Q: What is the target?

A: A bacterial FMN-dependent NADH:quinone oxidoreductase. The site is mostly loops, with both charged and nonpolar side chains.

Q: Here is the target's sequence: MKLLYVKGSPRGDRARTAKVAAAFLDAYREKHPHAEIEELDLWQAALPEFDGDRAAAKLSFFGDDAMNGAQKTAWDEIVEITSHFKNADDFLFTVPMWNNGIPYRLKLYIDIISQPGLTFGFEPTKGAFGLLKNKRATAIYSSGIYARGMPKSFGTDHHSTFFNDWLDFIGIEDVSSVRYQPNMLTDDPEGVLREAIDAAKAAAIR

And the starting design, a 74-residue minibinder: MSQFSPAEARRIVRQFAPVLGYLGVELEDATDEELDRLAVLFLQGITNDNGDEADLNEWHAIVRRAQARRRARQ

Predicted complex (target, then binder):
């Protein structure tokens, strides 16, 4: 069993979500003492830009060996990163809110690994469907100001709605959401953290 | 982060006085330096949750000091 811990925050171990993620990992190691746990810091990882060469490589995928050297190198990187993702059985994601959405490096990672025939398929009468099976994920969502039930002027949740929908899109249906929000606009910051930690531990042992 | 002068930062915090009221404090309950710091920390929180845990701890420490000063004035 392999867990991939994907760090969406640029702050690494100093991130506001780090204690919540650590609580998940501690409970997960107790539950699964033989599991392999790999950390992926999206801000340290060598992620290819999804530039014109990568877009061209994807478009020429239909049996075209005419890719130039840069396009082929770009495609090989995409396939390698996608295979690395698919090799994990469980996922832990930290997903801080950025402008109501997700951090751009996390979106880049999504765009790299969301590949037809590898993570999703398409049927004319049914549309898109996920190819991943027997995988599960836990996503830790954080925000300083936004929280459920707040007026729209305090933010709109496009990070958990988008990210959960994407997980479903690639076939990951067993998803647990942990909320560490709001972590600034609260008169009980220790309580908000406690609730997030408790939810993370519960998610880890499920 | 340091794109704002102290005067600019204070003007921004004054626009967010209702947010401080949400936490039970007024602008006068914080020092000028604390207000400058609150402005930076608030702007981080309103758009992106990409700050450190230490920045979060600083935010709550400033708010708690302001709460204590307000109680002492009442």
């Amino acid at each position: 069993m392999k867990l991939l811990y994907v760090k969406g925050s640029p702050r690494g171990d100093r991130a506001r979500t780090a204690k919540v993620a650590a609580a998940f990992l501690d409970a997960y190691r107790e539950k699964h003492p033989h599991a392999e746990i790999e950390e992926l810091d999206l801000w340290q990882a060598a992620l290819p830009e999804f530039d014109g060469d990568r877009a061209a490589a994807k478009l020429s995928f239909f049996g075209d060996d005419a890719m130039n050297g840069a396009q082929k190198t770009a495609w090989d990187e995409i396939v390698e990163i996608t295979s690395h993702f698919k090799n994990a059985d469980d996922f832990l994601f930290t997903v801080p809110m950025w402008n109501n959405g997700i951090p751009y490096r996390l979106k880049l990672y999504i765009d790299i690994i969301s590949q037809p025939g590898l993570t999703f398929g398409f049927e004319p009468t049914k549309g898109a469907f996920g190819l991943l099976k027997n995988k599960r994920a836990t996503a830790i969502y954080s925000s300083g100001i936004y929280a459920r039930g707040m007026p729209k002027s305090f933010g709109t949740d496009h990070h958990s709605t988008f990210f959960n929908d994407w997980l479903d899109f690639i076939g990951i249906e067993d998803v647990s959401s942990v909320r560490y929000q709001p972590n600034m606009l609260t008169d009980d910051p220790e309580g908000v953290l406690r609730e997030a930690i408790d939810a993370a531990k519960a998610a880890a042992i499920r | 982060m340091s794109q704002f002068s102290p005067a600019e930062a204070r003007r921004i915090v004054r626009q967010f006085a209702p947010v401080l009221g949400y936490l039970g404090v007024e602008l006068e309950d914080a020092t000028d330096e604390e207000l400058d710091r609150l402005a930076v920390l608030f702007l981080q929180g309103i758009t992106n949750d990409n700050g450190d845990e230490a920045d979060l701890n600083e935010w709550h420490a400033i708010v708690r000091r302001a709460q204590a000063r307000r109680r002492a004035r009442q």

How are changes judged?

A: Each is made on the incumbent, the best design so far, and compared with it. Structures and outcomes alike are computed, not measured.

Q: Binder Leu23 rests on target Leu185 and Thr186. Binder His60 hydrogen-bonds to the target's Asn183 backbone and touches its Met184 and Pro189. Would L23N/H60M raise or lower binding?

A: Lower it sharply, the prediction says, and no reliable pose emerges. Losing nonpolar packing, the hydrogen bond or both could be responsible.

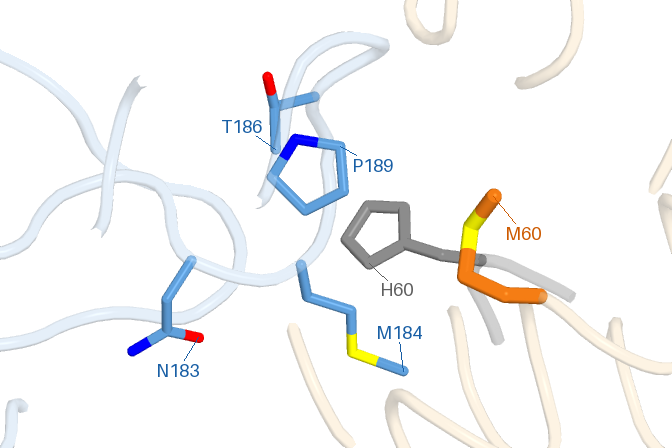
H60M by target Asn183, Met184 and Pro189, with the old side chain gray, the new orange and target residues blue. Each close-up shows one of several predicted models, with close polar atoms joined by dashes; a bond that most other predictions lack is treated as absent in the text.

Q: Binder Asp49 pairs with target Arg16 and hydrogen-bonds to target Met97, Ser142, Ser143 and Asn183; binder Asp52 pairs with target Arg11 and Arg14. How well does D49L/D52L bind?

A: Far less well, as modelled, with no settled placement. Leucines presumably cannot replace carboxylates among these arginines.

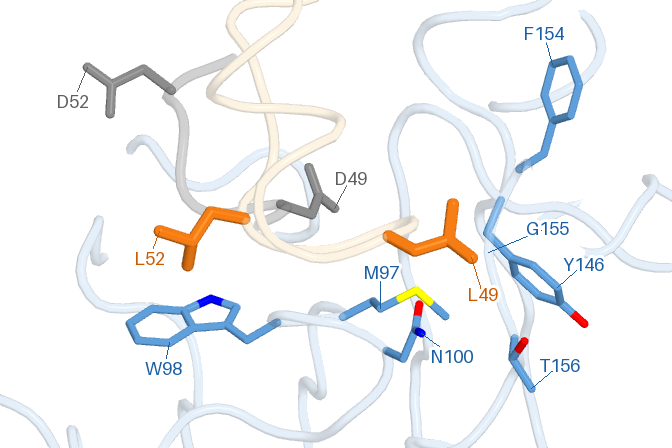
D49L/D52L laid onto the earlier pose, with target Met97, Trp98 and Tyr146.

Q: Binder Asn48 touches target Trp98 and hydrogen-bonds to target Asn99; binder Asn50 touches target Pro10 and Trp98. Is N48M/N50V neutral?

A: Yes, it is predicted to be about neutral, so the incumbent stays. Both new residues meet target Trp98, and Met48 also touches target Asn99. Packing may offset the lost hydrogen bonds.

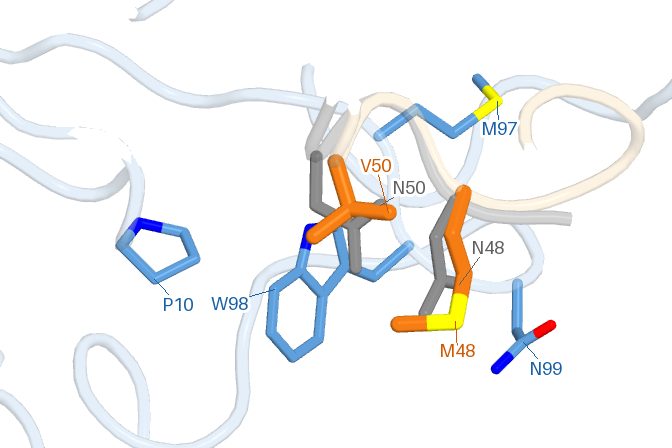
N48M/N50V by target Pro10, Trp98 and Asn99.

Q: Binder Glu53 makes a salt bridge to target Lys19 and a backbone hydrogen bond to target Arg14, while binder His60 bonds to target Asn183. Does E53H/H60N diminish binding?

A: Yes, greatly in the prediction, which cannot place the binder confidently. The lost charge may matter, as may asparagine's shorter reach.

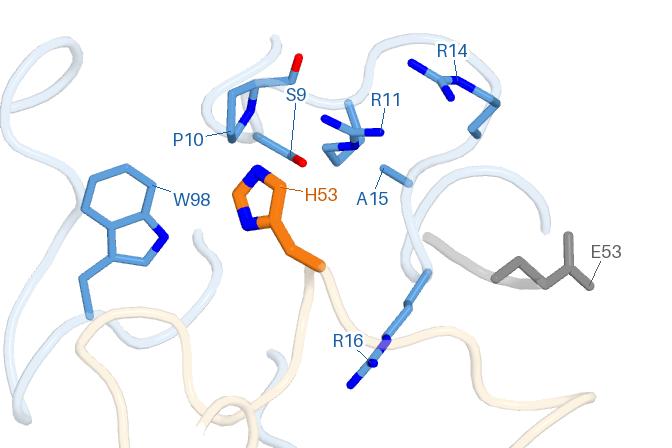
E53H laid onto the earlier pose, with target Arg11, Arg14 and Arg16.

Q: Binder Tyr22, in helix 1, lies against target Met150 and Leu185. Would Y22R compromise the hold?

A: Unlikely; the predicted hold tightens, making this the incumbent. Arg22 keeps both contacts and adds target Phe154, perhaps because its long, flexible chain can reach that ring.

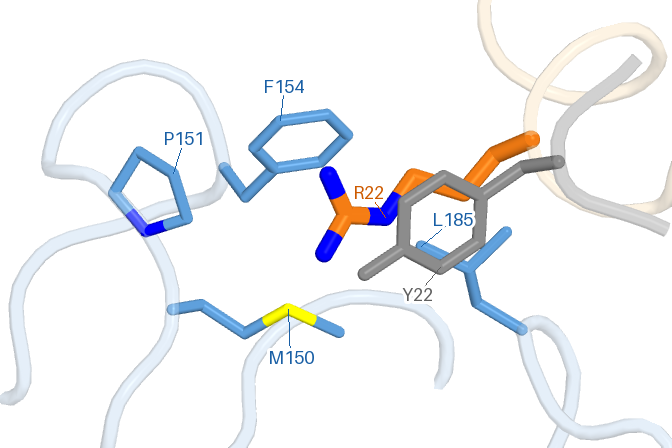
Y22R by target Met150, Phe154 and Leu185.

Q: In the binder's loop, Thr47 touches target Ile145, and Gly51 grazes the target's arginine cluster. Does binding survive T47F/G51P intact?

A: No, it is expected to weaken. Phe47 adds target Met184 and Pro51 meets target Arg16, but binder Asp49 loses its packing against target Ser142 and Ser143. Added bulk or stiffness may shift the loop.

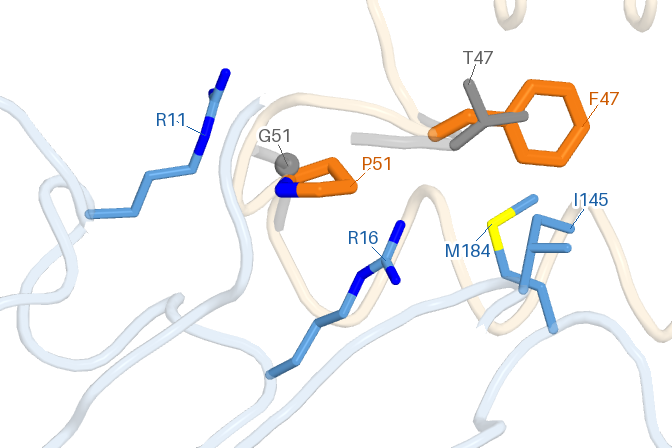
T47F/G51P by target Arg16, Ile145 and Met184.

Q: Binder Phe42 only brushes target Met184, and binder Asp52 bridges target Arg11 and Arg14. Would F42H/D52E raise or lower binding?

A: Neither; predicted binding is about the same, and the incumbent stays. His42 makes no lasting contact. Glu52 keeps both salt bridges, suggesting that charge matters more than length there.

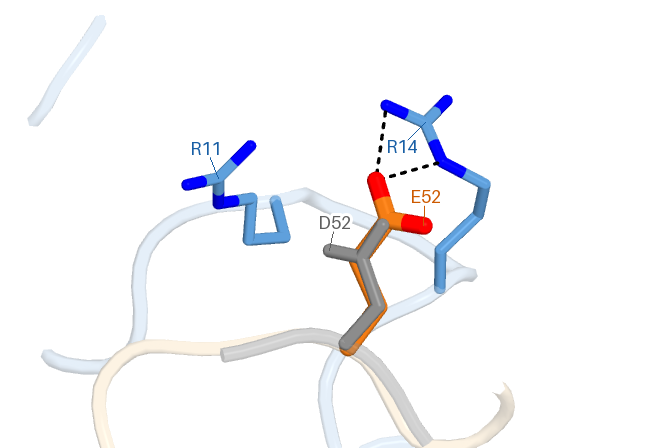
D52E by target Arg11 and Arg14.

Q: Binder Pro18, in helix 1, has no consistent target contact. After P18Y, how well does the design bind?

A: Much less well, by prediction, and its placement is uncertain. The contacts do not explain why.

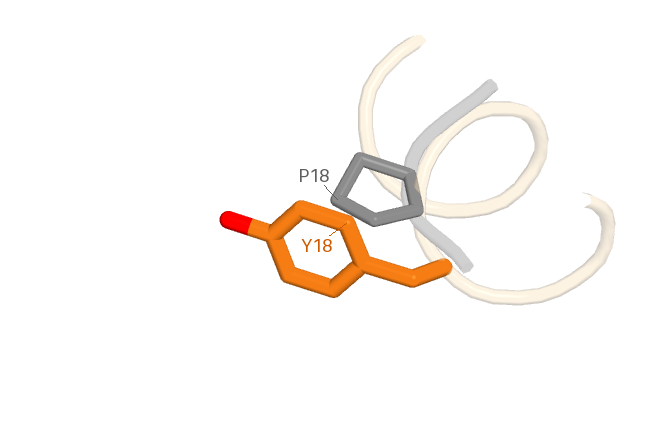
P18Y laid onto the earlier pose, with no target residue near enough to draw.

Q: Binder Arg22 touches target Met150, Phe154 and Leu185, and binder His60 still bonds to target Asn183. Is R22M/H60F neutral?

A: No, it is computed to be detrimental. Met22 loses target Met150. Phe60 sits against target Asn183, Met184 and Pro189, but its ring cannot supply histidine's hydrogen bond. Either loss could contribute.

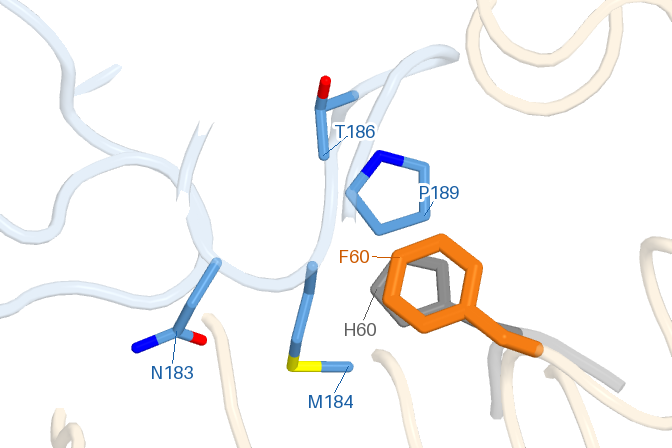
H60F by target Asn183, Met184 and Pro189.

Q: Back to binder Asp52, paired with target Arg11 and Arg14. Is binding diminished in D52Y?

A: Yes, severely in the model, which finds no dependable pose. Since glutamate is tolerated, the arginines probably need a negative partner here.

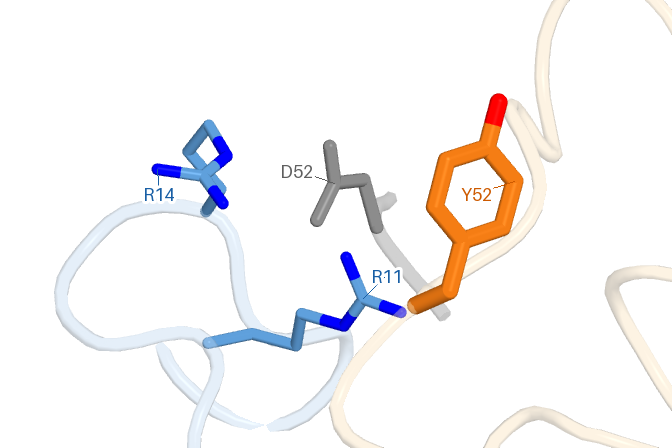
D52Y laid onto the earlier pose, with target Arg11 and Arg14.

Q: Binder Gly51 skims the target's arginines, while binder Trp59 leans on target Met184 and hydrogen-bonds to its backbone. Would G51L/W59Y compromise the hold?

A: Unlikely; the modelled hold tightens, and this becomes the incumbent. Tyr59 preserves both interactions, and binder Leu51 and Phe42 now also press against target Met184. Burying that methionine may outweigh the salt bridges lost by binder Asp49 and Asp52, to target Arg16 and Arg11 respectively. Neither change is tested alone.

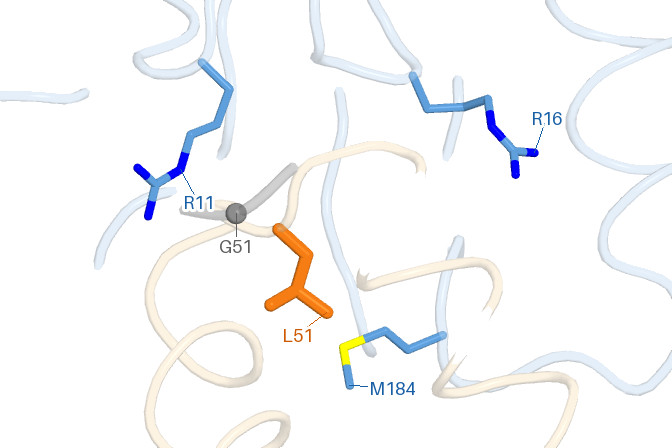
G51L by target Arg11, Arg16 and Met184.

Q: Binder Asn50 now hydrogen-bonds to target Arg11 through side chain and backbone; binder His60 retains its original contacts. Does binding survive N50Y/H60S intact?

A: No, predicted binding falls steeply. Tyr50 keeps the backbone bond and meets target Pro10, Arg11 and Trp98, but Ser60 scarcely reaches target Pro189. Losing histidine's contacts is a plausible cause, though this round cannot separate the changes.

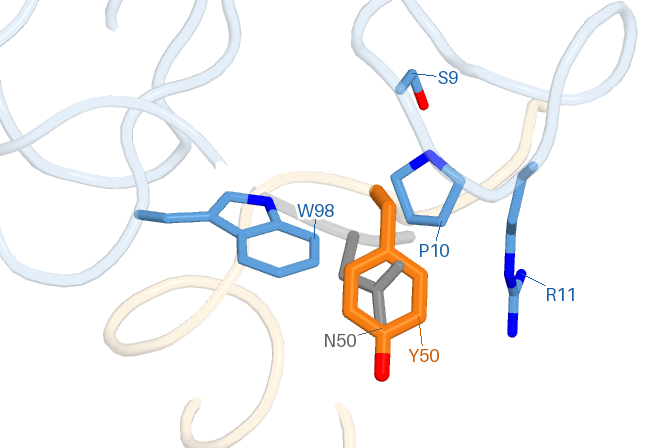
N50Y by target Pro10, Arg11 and Trp98.

Q: Binder Asn48 touches target Trp98, and binder Leu56 nestles among target Arg16, Asn183 and Met184. Would N48W/L56T raise or lower binding?

A: Lower it considerably, as computed. Trp48 keeps target Trp98 and hydrogen-bonds to target Asn99, while Thr56 retains only target Arg16. Threonine may leave a gap, or tryptophan may strain the loop.

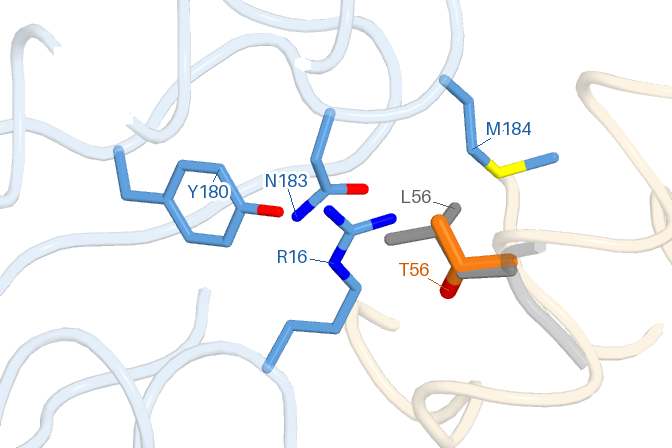
L56T by target Arg16, Asn183 and Met184.

Q: Binder Pro18 now touches target Phe154, with binder Asn48 still on target Trp98. How well does P18Y/N48L bind?

A: Better, the prediction says, and it becomes the incumbent. Tyr18 and Leu48 keep the same partners, perhaps offering those rings more nonpolar surface. Yet P18Y alone fares badly on the earlier incumbent, so its effect seems to depend on Leu48 or the intervening changes.

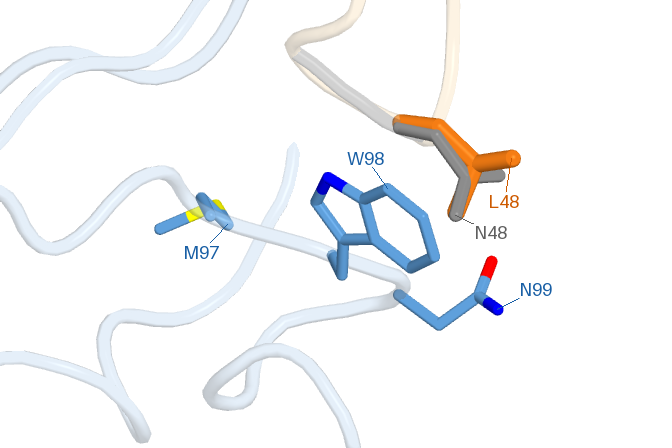
N48L by target Met97, Trp98 and Asn99.

Q: Binder Tyr18 rests on target Phe154, and binder Asn57 hydrogen-bonds to target Arg16. Does Y18A/N57E diminish binding?

A: Yes, predicted binding drops. Ala18 and Glu57 hardly reach those partners, and either loss may count. An acid near an arginine does not guarantee a salt bridge.

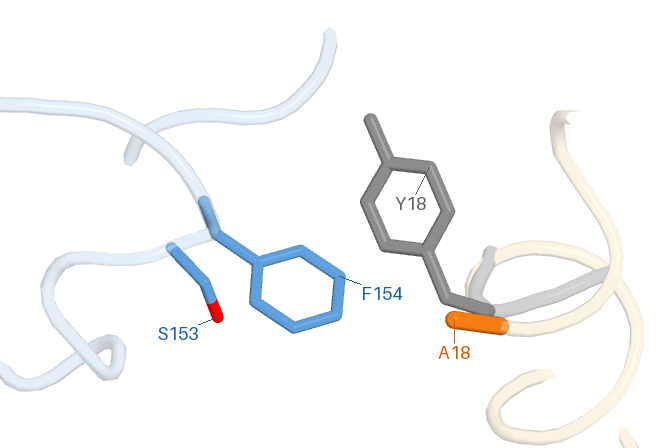
Y18A by target Ser153 and Phe154.

Q: Binder Val19 contacts target Ile145, and binder Leu56 contacts target Arg16 and Asn183. Would V19S/L56A compromise the hold?

A: Yes, the expected loss is large, and no trustworthy pose remains. Shrinking both nonpolar side chains probably removes support from helices 1 and 3.

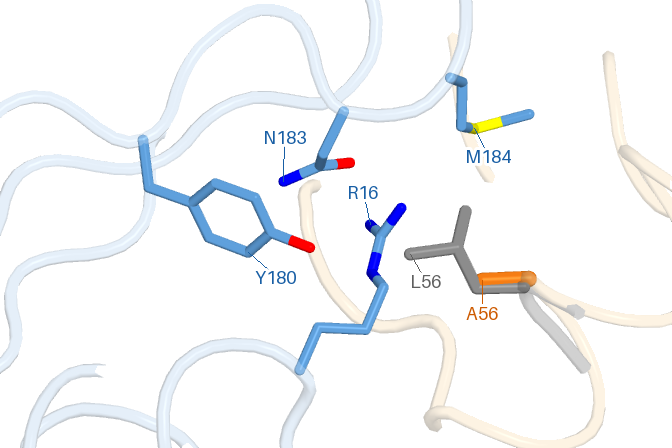
L56A by target Arg16, Asn183 and Met184.

Q: Which design is best overall?

A: The one carrying P18Y/Y22R/N48L/G51L/W59Y, predicted to bind far better than the start, with a confidently modelled interface: MSQFSPAEARRIVRQFAYVLGRLGVELEDATDEELDRLAVLFLQGITLDNLDEADLNEYHAIVRRAQARRRARQ

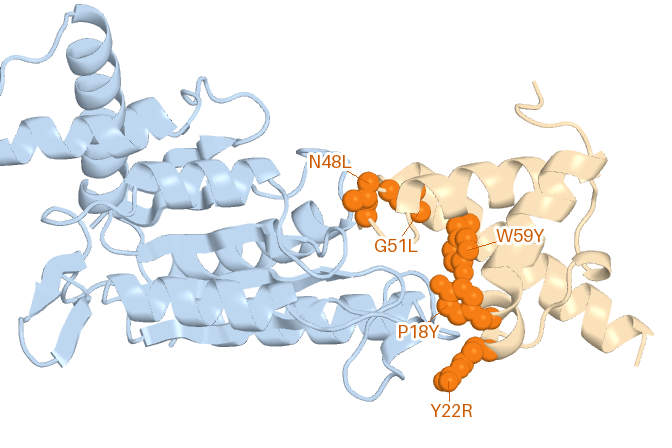
The final complex, target pale blue and binder pale orange, with side chains that differ from the start as orange spheres.

Q: What does this target want from a binder?

A: The predictions favor acids facing its basic patch: aspartate or glutamate at binder position 52 for target Arg11 and Arg14, and binder Glu53 for target Arg16 and Lys19. Binder Asp49 adds hydrogen bonds to target Ser142 and Asn183.

They also favor nonpolar cover on target Met184, from binder Phe42, Leu51 and Tyr59, with Leu56 packed nearby. Binder His60 combines packing with a bond to the target's backbone; every variant replacing it loses, though each carries a second change. Binder Leu48 suits target Trp98. In the binder's first helix, Tyr18 and the long Arg22 cover target Phe154, while nonpolar Val19 and Leu23 meet target Ile145 and Leu185.

They disfavor removing the charge at binder position 52 and, on the evidence of paired changes only, shrinking Leu56, making Val19 or Leu23 polar, or putting Phe47 and Pro51 together in the loop.